# Varying a minibinder against a bacterial four helix bundle protein

The target is a four helix bundle protein from bacteria.

Target sequence: MMDYKSWIRQIDENFTKDPSWKMEVYRISLYLSDLCWVDTSLILEKRIFSLADQLYRSVGSISANIIEGYSRFSNKEKARFYEIALGSAREAKDWYFKSRHILGEEVYQNRIRILTSIIKLLNVMIVDRRKVAK

Starting binder sequence: SLSEEDKAVLDELEAELAEAISAYKAGDNDGAKEALREFLETLFAYEGKSNPRLERIMTFYYFFVAVLVTGDPQYAAFGDVDEEDIEAFKALL

In silico complex, binder last:
Amino acid sequence: MMDYKSWIRQIDENFTKDPSWKMEVYRISLYLSDLCWVDTSLILEKRIFSLADQLYRSVGSISANIIEGYSRFSNKEKARFYEIALGSAREAKDWYFKSRHILGEEVYQNRIRILTSIIKLLNVMIVDRRKVAK
Amino acid sequence: SLSEEDKAVLDELEAELAEAISAYKAGDNDGAKEALREFLETLFAYEGKSNPRLERIMTFYYFFVAVLVTGDPQYAAFGDVDEEDIEAFKALL
Repeated sequence: MMDYKSWIRQIDENFTKDPSWKMEVYRISLYLSDLCWVDTSLILEKRIFSLADQLYRSVGSISANIIEGYSRFSNKEKARFYEIALGSAREAKDWYFKSRHILGEEVYQNRIRILTSIIKLLNVMIVDRRKVAK
Repeated sequence: SLSEEDKAVLDELEAELAEAISAYKAGDNDGAKEALREFLETLFAYEGKSNPRLERIMTFYYFFVAVLVTGDPQYAAFGDVDEEDIEAFKALL
């Protein structure tokens, strides 16, 4: 599995030169999506299709809602989309817990650690955007 | 108990966080952010089990990020946070 530093260095420059790439939480959420691609492949080998689908969709929604919020003009709308991303991150945490028997304890703990970082960063961003919107 | 490999990773995380705090105190916010990215690289590469030392390191990381973004470490604490941990973190600033 490629580590975060190596993963960042391999991302195409045309993608990373967009100012949205400066958001740490966006980078982390995309990294998690690539890890999740591998994780769901393992779950699919066990033929538990609904679990794999729900895990992958919830993880993918994190970065999608972060970038949607980034693109909004108003701080109130930014906060709203970051809140949706927060919900997706908590949902993904729930699906990773349910996947732990397939993924193993070490992988599960690693993914929860990444998701916890995303959740905490989003909470700070939401509070910040709400304060600025007032 | 912690293996020698676990201790080495935890030592590195503490050093990276200390570097970030030092840069911040010197007014180098870009340097602080770079050090925190190094912290995340080390953290996400770590495959060991969660442990109390790691949890405290991560708590301090989140307090510091809240300071960088909002000026107040309490905004990283949307769950239960030990008042003693907040006071210990503030002492580093």

Every verdict on binding here comes from a prediction of the interface, so structures and outcomes alike are computed, not measured.

## Trial 1: S50Y

S50Y underperforms in silico against the parent, the best design so far, which here is the starting sequence. The binder's loop serine lightly brushes target Q109 and R113, whereas the tyrosine variant cannot be placed reliably on the target. The ring may be too bulky for this spot, and serine stays.

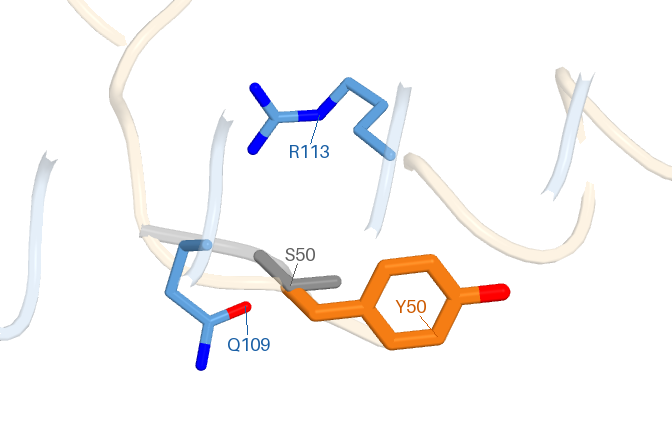
S50Y beside target Q109 and R113, with the old side chain gray, the new one orange and target residues blue. Each close-up shows one of several predicted models, with close polar atoms joined by dashes; the text goes by what most predictions agree on, which may be fewer bonds.

## Trial 2: F44M

F44M is predicted to diminish binding. From binder helix 2, phenylalanine nestles against target Y4, I28, I114 and S117, while its backbone hydrogen-bonds to N110. Methionine yields no dependable model of the complex and is dropped. Although also hydrophobic, its flexible chain probably fills this site less well than a flat ring.

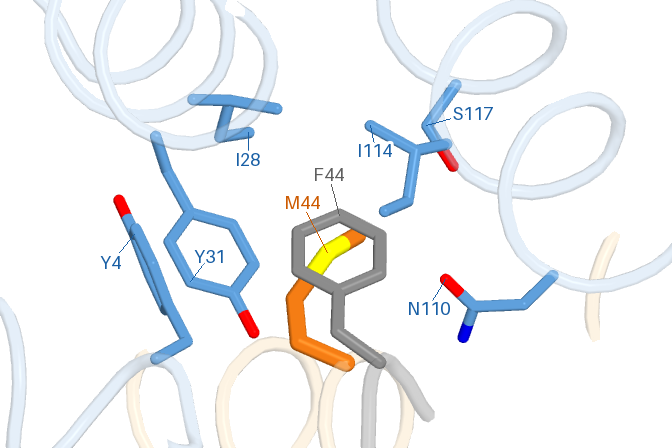
F44M among target Y4, I28, Y31, N110, I114 and S117.

## Trial 3: A76L

A76L leaves predicted binding about the same. The loop alanine only grazes target K120, and leucine finds no consistent partner, so its extra hydrophobic surface apparently goes unused. The parent is unchanged.

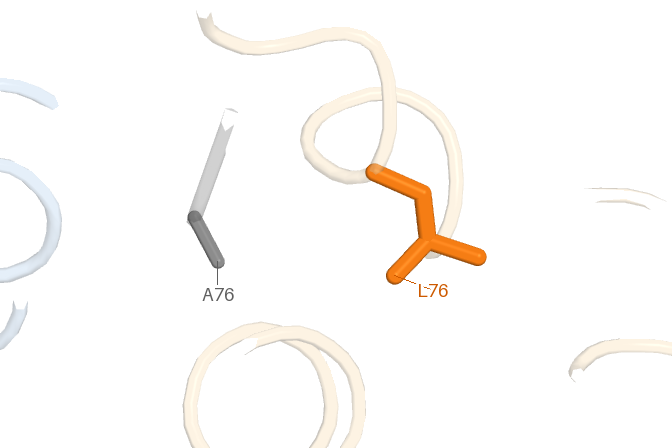
A76L, with the old binder laid onto the new pose and no target residue near enough to draw.

## Trial 4: Y75E

Y75E is predicted to be harmless, though no improvement. The loop tyrosine lies against target V127 and K131, while glutamate keeps only the V127 contact. The ring therefore seems to contribute little, but the replacement is not adopted.

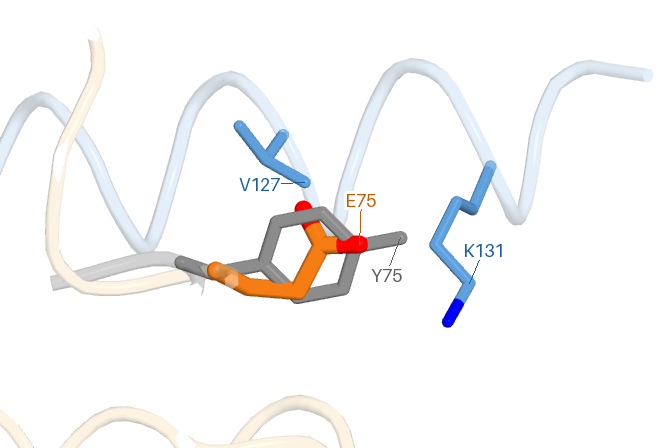
Y75E with target V127 and K131.

## Trial 5: V69H

With V69H, the design performs about as well as the parent in silico. Valine, on binder helix 3, touches target V124 and D128, and histidine touches only V124. Binder Y62 also loses its hydrogen bonds to target S117. The contacts do not explain why these losses are tolerated. The parent stands.

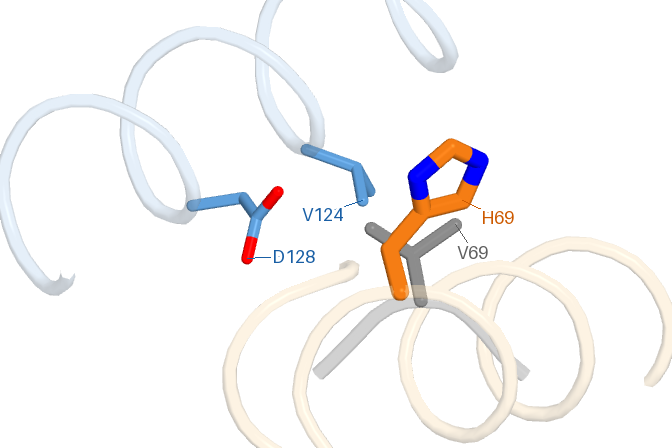
V69H next to target V124 and D128.

## Trial 6: L40W

The L40W variant is predicted to bind far more weakly. Leucine on binder helix 2 rests against target E24, and with tryptophan no convincing bound arrangement emerges. A plausible reading is that the large indole ring keeps the helix from seating. Leucine is retained.

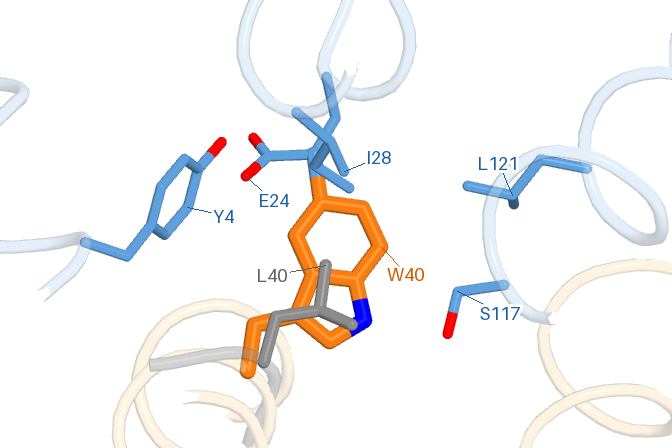
L40W with target Y4, E24, I28, S117 and L121.

## Trial 7: L43W

L43W is predicted to be very harmful. This leucine, one turn further along binder helix 2, leans on target R113, whose long side chain offers nonpolar surface as well as charge. Tryptophan leaves the binder's placement uncertain, again suggesting too little room, and is discarded.

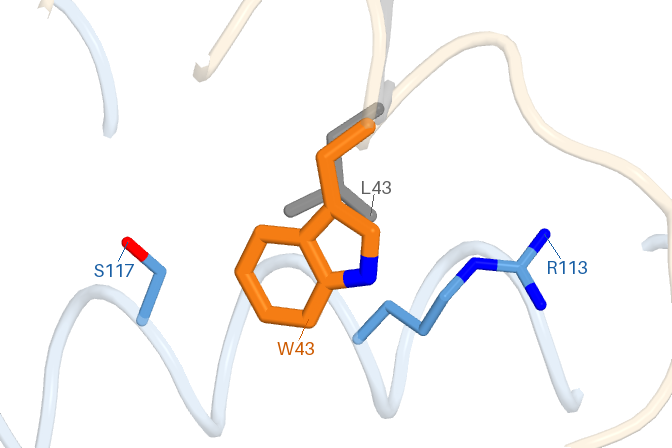
L43W beside target R113 and S117.

## Trial 8: E41Y

E41Y outperforms the parent in silico. Glutamate on binder helix 2 contacts only target K5, but tyrosine spreads across Y4, K5 and I8. Elsewhere, binder E38 gains a salt bridge to target K5, and binder Y75 loses touch with target K131. The ring probably helps by covering nonpolar surface while E38 pairs with the lysine's charge. E41Y is carried forward in the new parent.

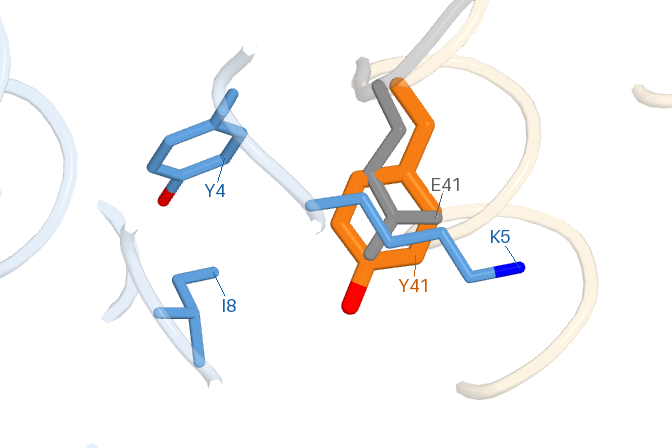
E41Y with target Y4, K5 and I8.

## Trial 9: F44N

F44N is predicted to diminish binding sharply. The helix 2 ring that meets target Y4, I28, I114 and S117 gives way to a small polar amide, and the complex can no longer be modelled with confidence. Together with F44M, this suggests that the site needs both hydrophobicity and aromatic bulk. Phenylalanine stays.

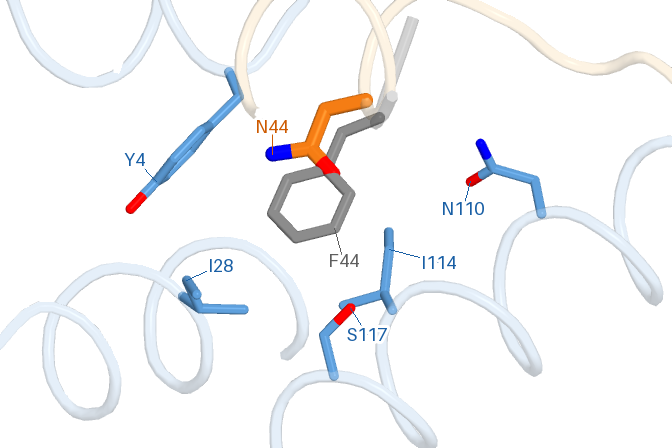
F44N, with the variant laid onto the earlier design's pose, among target Y4, I28, N110, I114 and S117.

## Trial 10: A77L

A77L makes no clear difference to predicted binding. The loop alanine scarcely reaches target K120, while leucine settles against it. Covering part of a flexible lysine may be worth little, and the replacement is not kept.

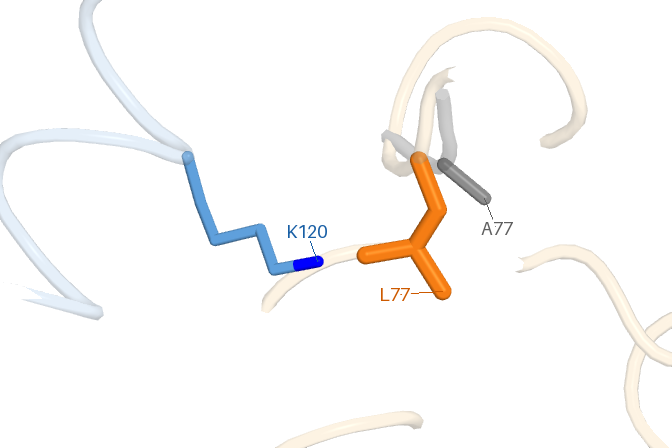
A77L beside target K120.

## Trial 11: S50D

S50D is predicted to be neutral. Aspartate exchanges the loop serine's faint contacts with target Q109 and R113 for a salt bridge to R113. The cost of stripping water from the charges may cancel their attraction. Position 50 appears to accept a small side chain more readily than tyrosine, and the parent keeps serine.

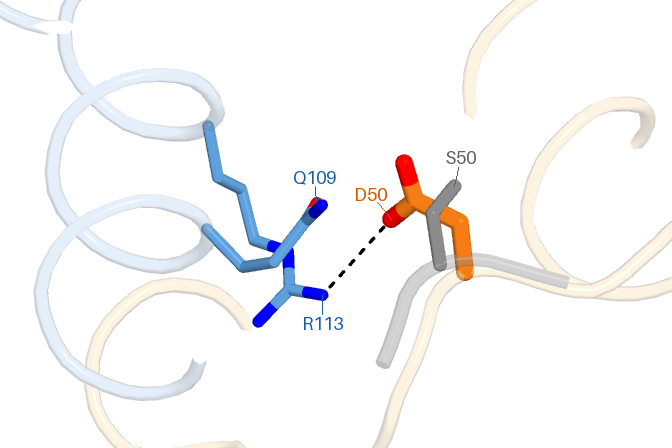
S50D with target Q109 and R113.

## Trial 12: Y41Q

Y41Q underperforms in silico. The helix 2 tyrosine covers target Y4, K5 and I8. Glutamine instead touches target D3 and K5, and hydrogen-bonds to D3 and to the backbone of Y4 and K5. Binder E38, L40 and F44 also gain packing against target K5, Y4 and Y31, respectively. These additions apparently cannot make up for the ring's coverage of Y4 and I8, which glutamate also lacks. Tyrosine remains.

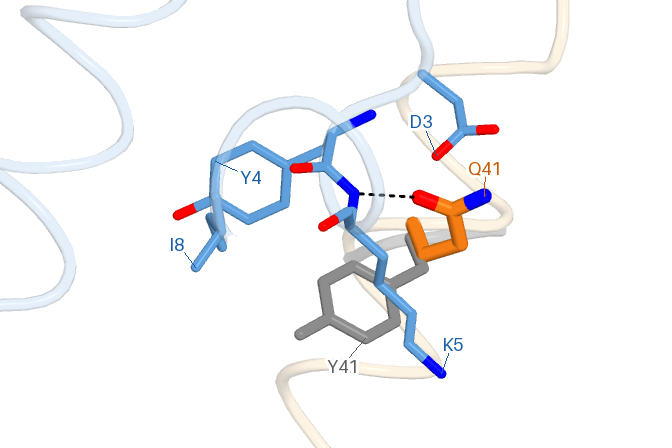
Y41Q among target D3, Y4, K5 and I8.

## Trial 13: V69E

The V69E variant is predicted to bind far more tightly. Valine on helix 3 meets target V124 and D128, yet glutamate makes no lasting contact with the target. The gains lie nearby: binder A66 packs against target V124, binder Q74 hydrogen-bonds to the backbone of V124, and binder D72 forms a salt bridge with target K131. Meanwhile, binder Y75 and F78 let go of target V127 and N123, respectively.

Glutamate may let the end of helix 3 and the following loop settle differently. Merely removing valine seems insufficient, since histidine brings no gain. V69E joins E41Y in the parent.

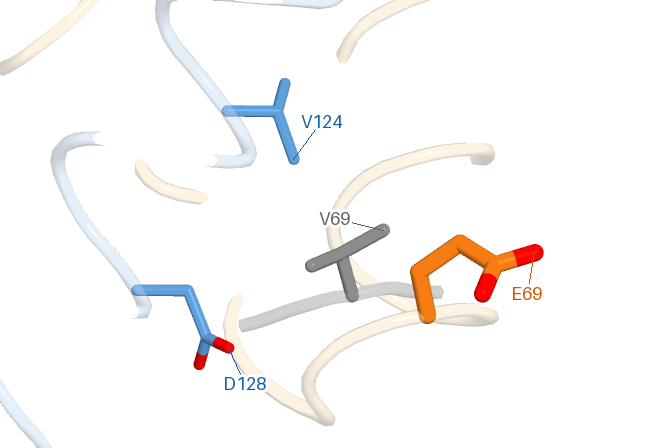
V69E with target V124 and D128.

## Trial 14: D72W

D72W is predicted to be harmful. The loop aspartate forms a salt bridge with target K131, whereas tryptophan can only lie against that lysine. Binder Q74 and A77 lose their hydrogen bonds to target V124 and N123, although binder Y46 gains packing with target R113. The charge pair may help hold this loop in place, and aspartate is kept.

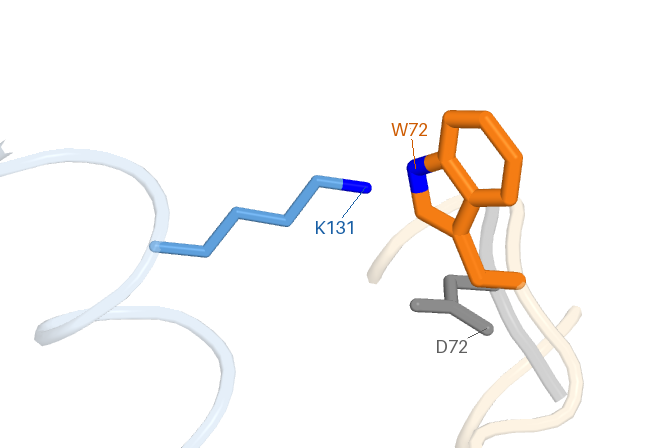
D72W beside target K131.

## Trial 15: K49R

Predicted binding diminishes with K49R. The loop lysine only skims target R113, while arginine reaches target E105, packing against it and forming a salt bridge. However, binder Q74 loses both its hydrogen bond and its packing with target V124. That loss may outweigh the new pair, though the contacts do not show how the two are linked. The replacement is dropped.

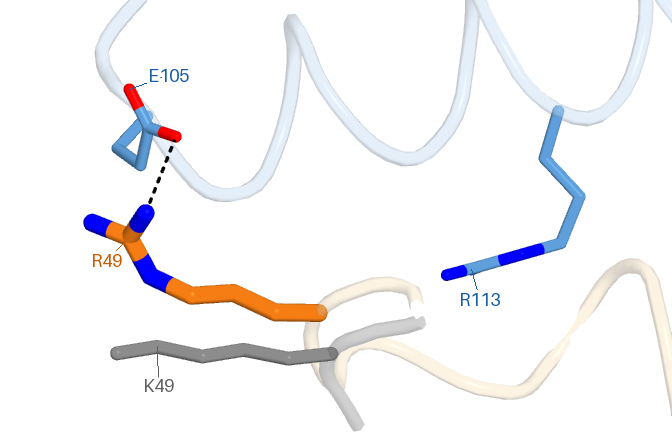
K49R with target E105 and R113.

## Trial 16: Y46F

Y46F roughly matches the parent in silico. Either loop residue hydrogen-bonds to target R113 through its own backbone, which probably explains why the hydroxyl is dispensable. With nothing gained, tyrosine stays.

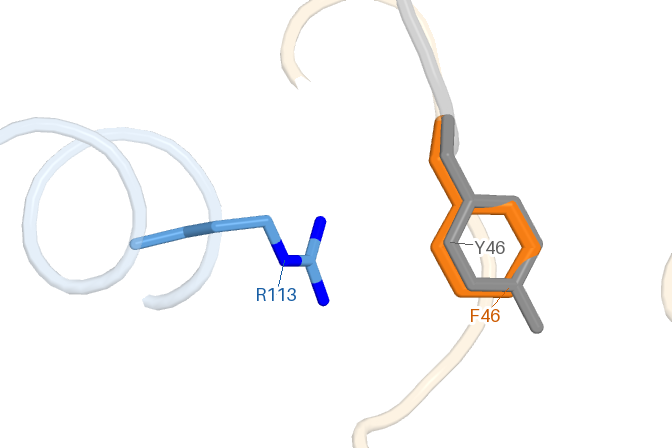
Y46F next to target R113.

## Trial 17: Y61L

Y61L underperforms by a wide margin in silico. This helix 3 tyrosine makes only glancing contact with target L121, and leucine has no stable target partner. Binder Q74 also loses its hold on target V124, and binder A77 its backbone hydrogen bond to target N123. The direct contact seems too slight to explain the result, so the ring may support the binder's own shape. It is retained.

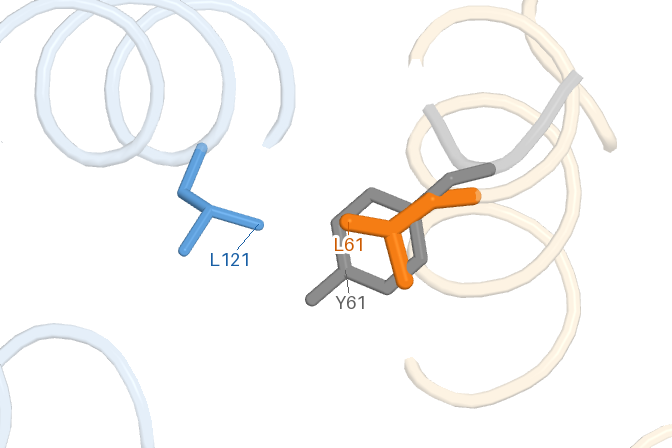
Y61L with target L121.

## Trial 18: T70D

With T70D, the design is predicted to bind more weakly. Threonine on helix 3 rests against target D128. Aspartate gains packing and a salt bridge with target K131, but puts a negative charge near D128, as does binder E69, which now touches target V124. Binder Q74 and A77 lose their hydrogen bonds to target V124 and N123. Repulsion and a disturbed loop probably outweigh the new bridge, and threonine stays.

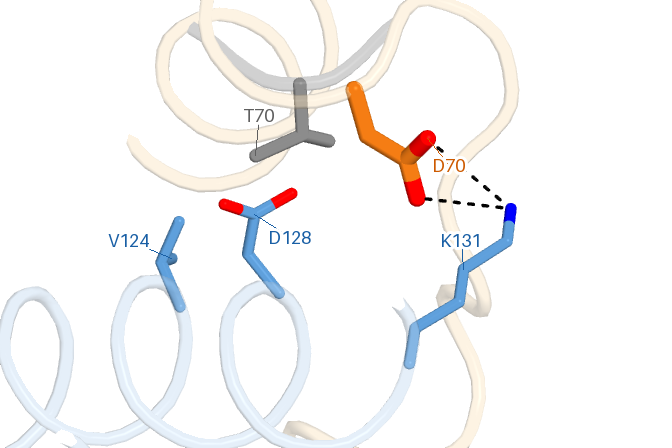
T70D among target V124, D128 and K131.

## Trial 19: Y62F

Y62F is predicted to diminish binding. Both rings pack from helix 3 against target S117, K120 and L121, but phenylalanine lacks the hydrogen bond to S117. Binder D72 loses its salt bridge to target K131, and binder Q74 its contacts with target V124. New packing, by binder M58 with target R113 and binder Y75 with target V127 and K131, does not compensate. The hydroxyl may help position the helix in this parent, although trial 5 tolerates losing the bond. The replacement is not kept.

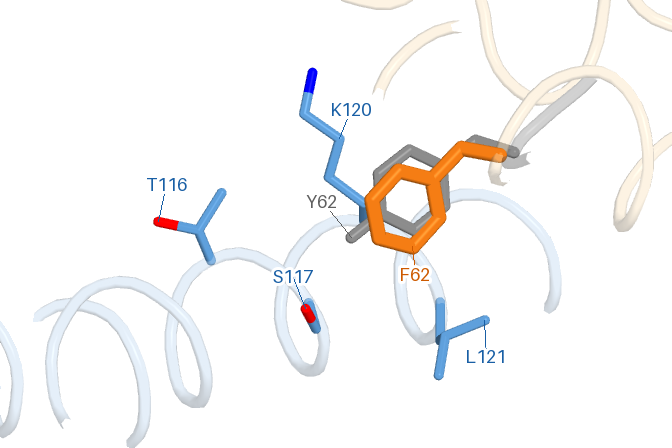
Y62F with target T116, S117, K120 and L121.

## The final design

The best design carries E41Y/V69E. It far outperforms the starting design in silico, and its interface is predicted with confidence.

Final binder sequence: SLSEEDKAVLDELEAELAEAISAYKAGDNDGAKEALREFLYTLFAYEGKSNPRLERIMTFYYFFVAVLETGDPQYAAFGDVDEEDIEAFKALL

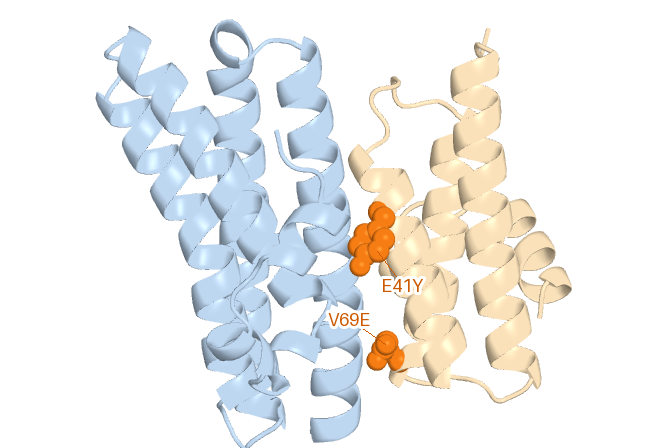
The whole final complex, with the target pale blue, the binder pale orange and the E41Y/V69E side chains as orange spheres.

## What this target wants from a binder

On binder helix 2, the predictions favor two aromatic side chains: F44 against target Y4, I28, I114 and S117, and Y41 across target Y4, K5 and I8, with binder E38 pairing with K5. Polar alternatives fare worse at both aromatic positions, as does methionine at 44. Binder positions 40 and 43 suit leucine far better than tryptophan.

On binder helix 3, the predictions favor tyrosine at 62, reaching target S117, and at 61, where its role is probably indirect. They prefer glutamate at 69, despite its lack of a steady partner, and uncharged threonine at 70 beside target D128. In the following loop they favor aspartate at 72 facing target K131, with binder Q74 and A77 hydrogen-bonded to target V124 and N123. Several underperforming variants share the loss of that Q74 bond, though none isolates its contribution.

The replacements tried at binder positions 46, 75, 76 and 77 matter little in the models. The predictions argue against bulky rings at binder positions 40, 43, 50 and 72, and against crowding acids around target D128. They also give no reason to add a salt bridge for its own sake, since those made from binder positions 49, 50 and 70 bring no predicted gain.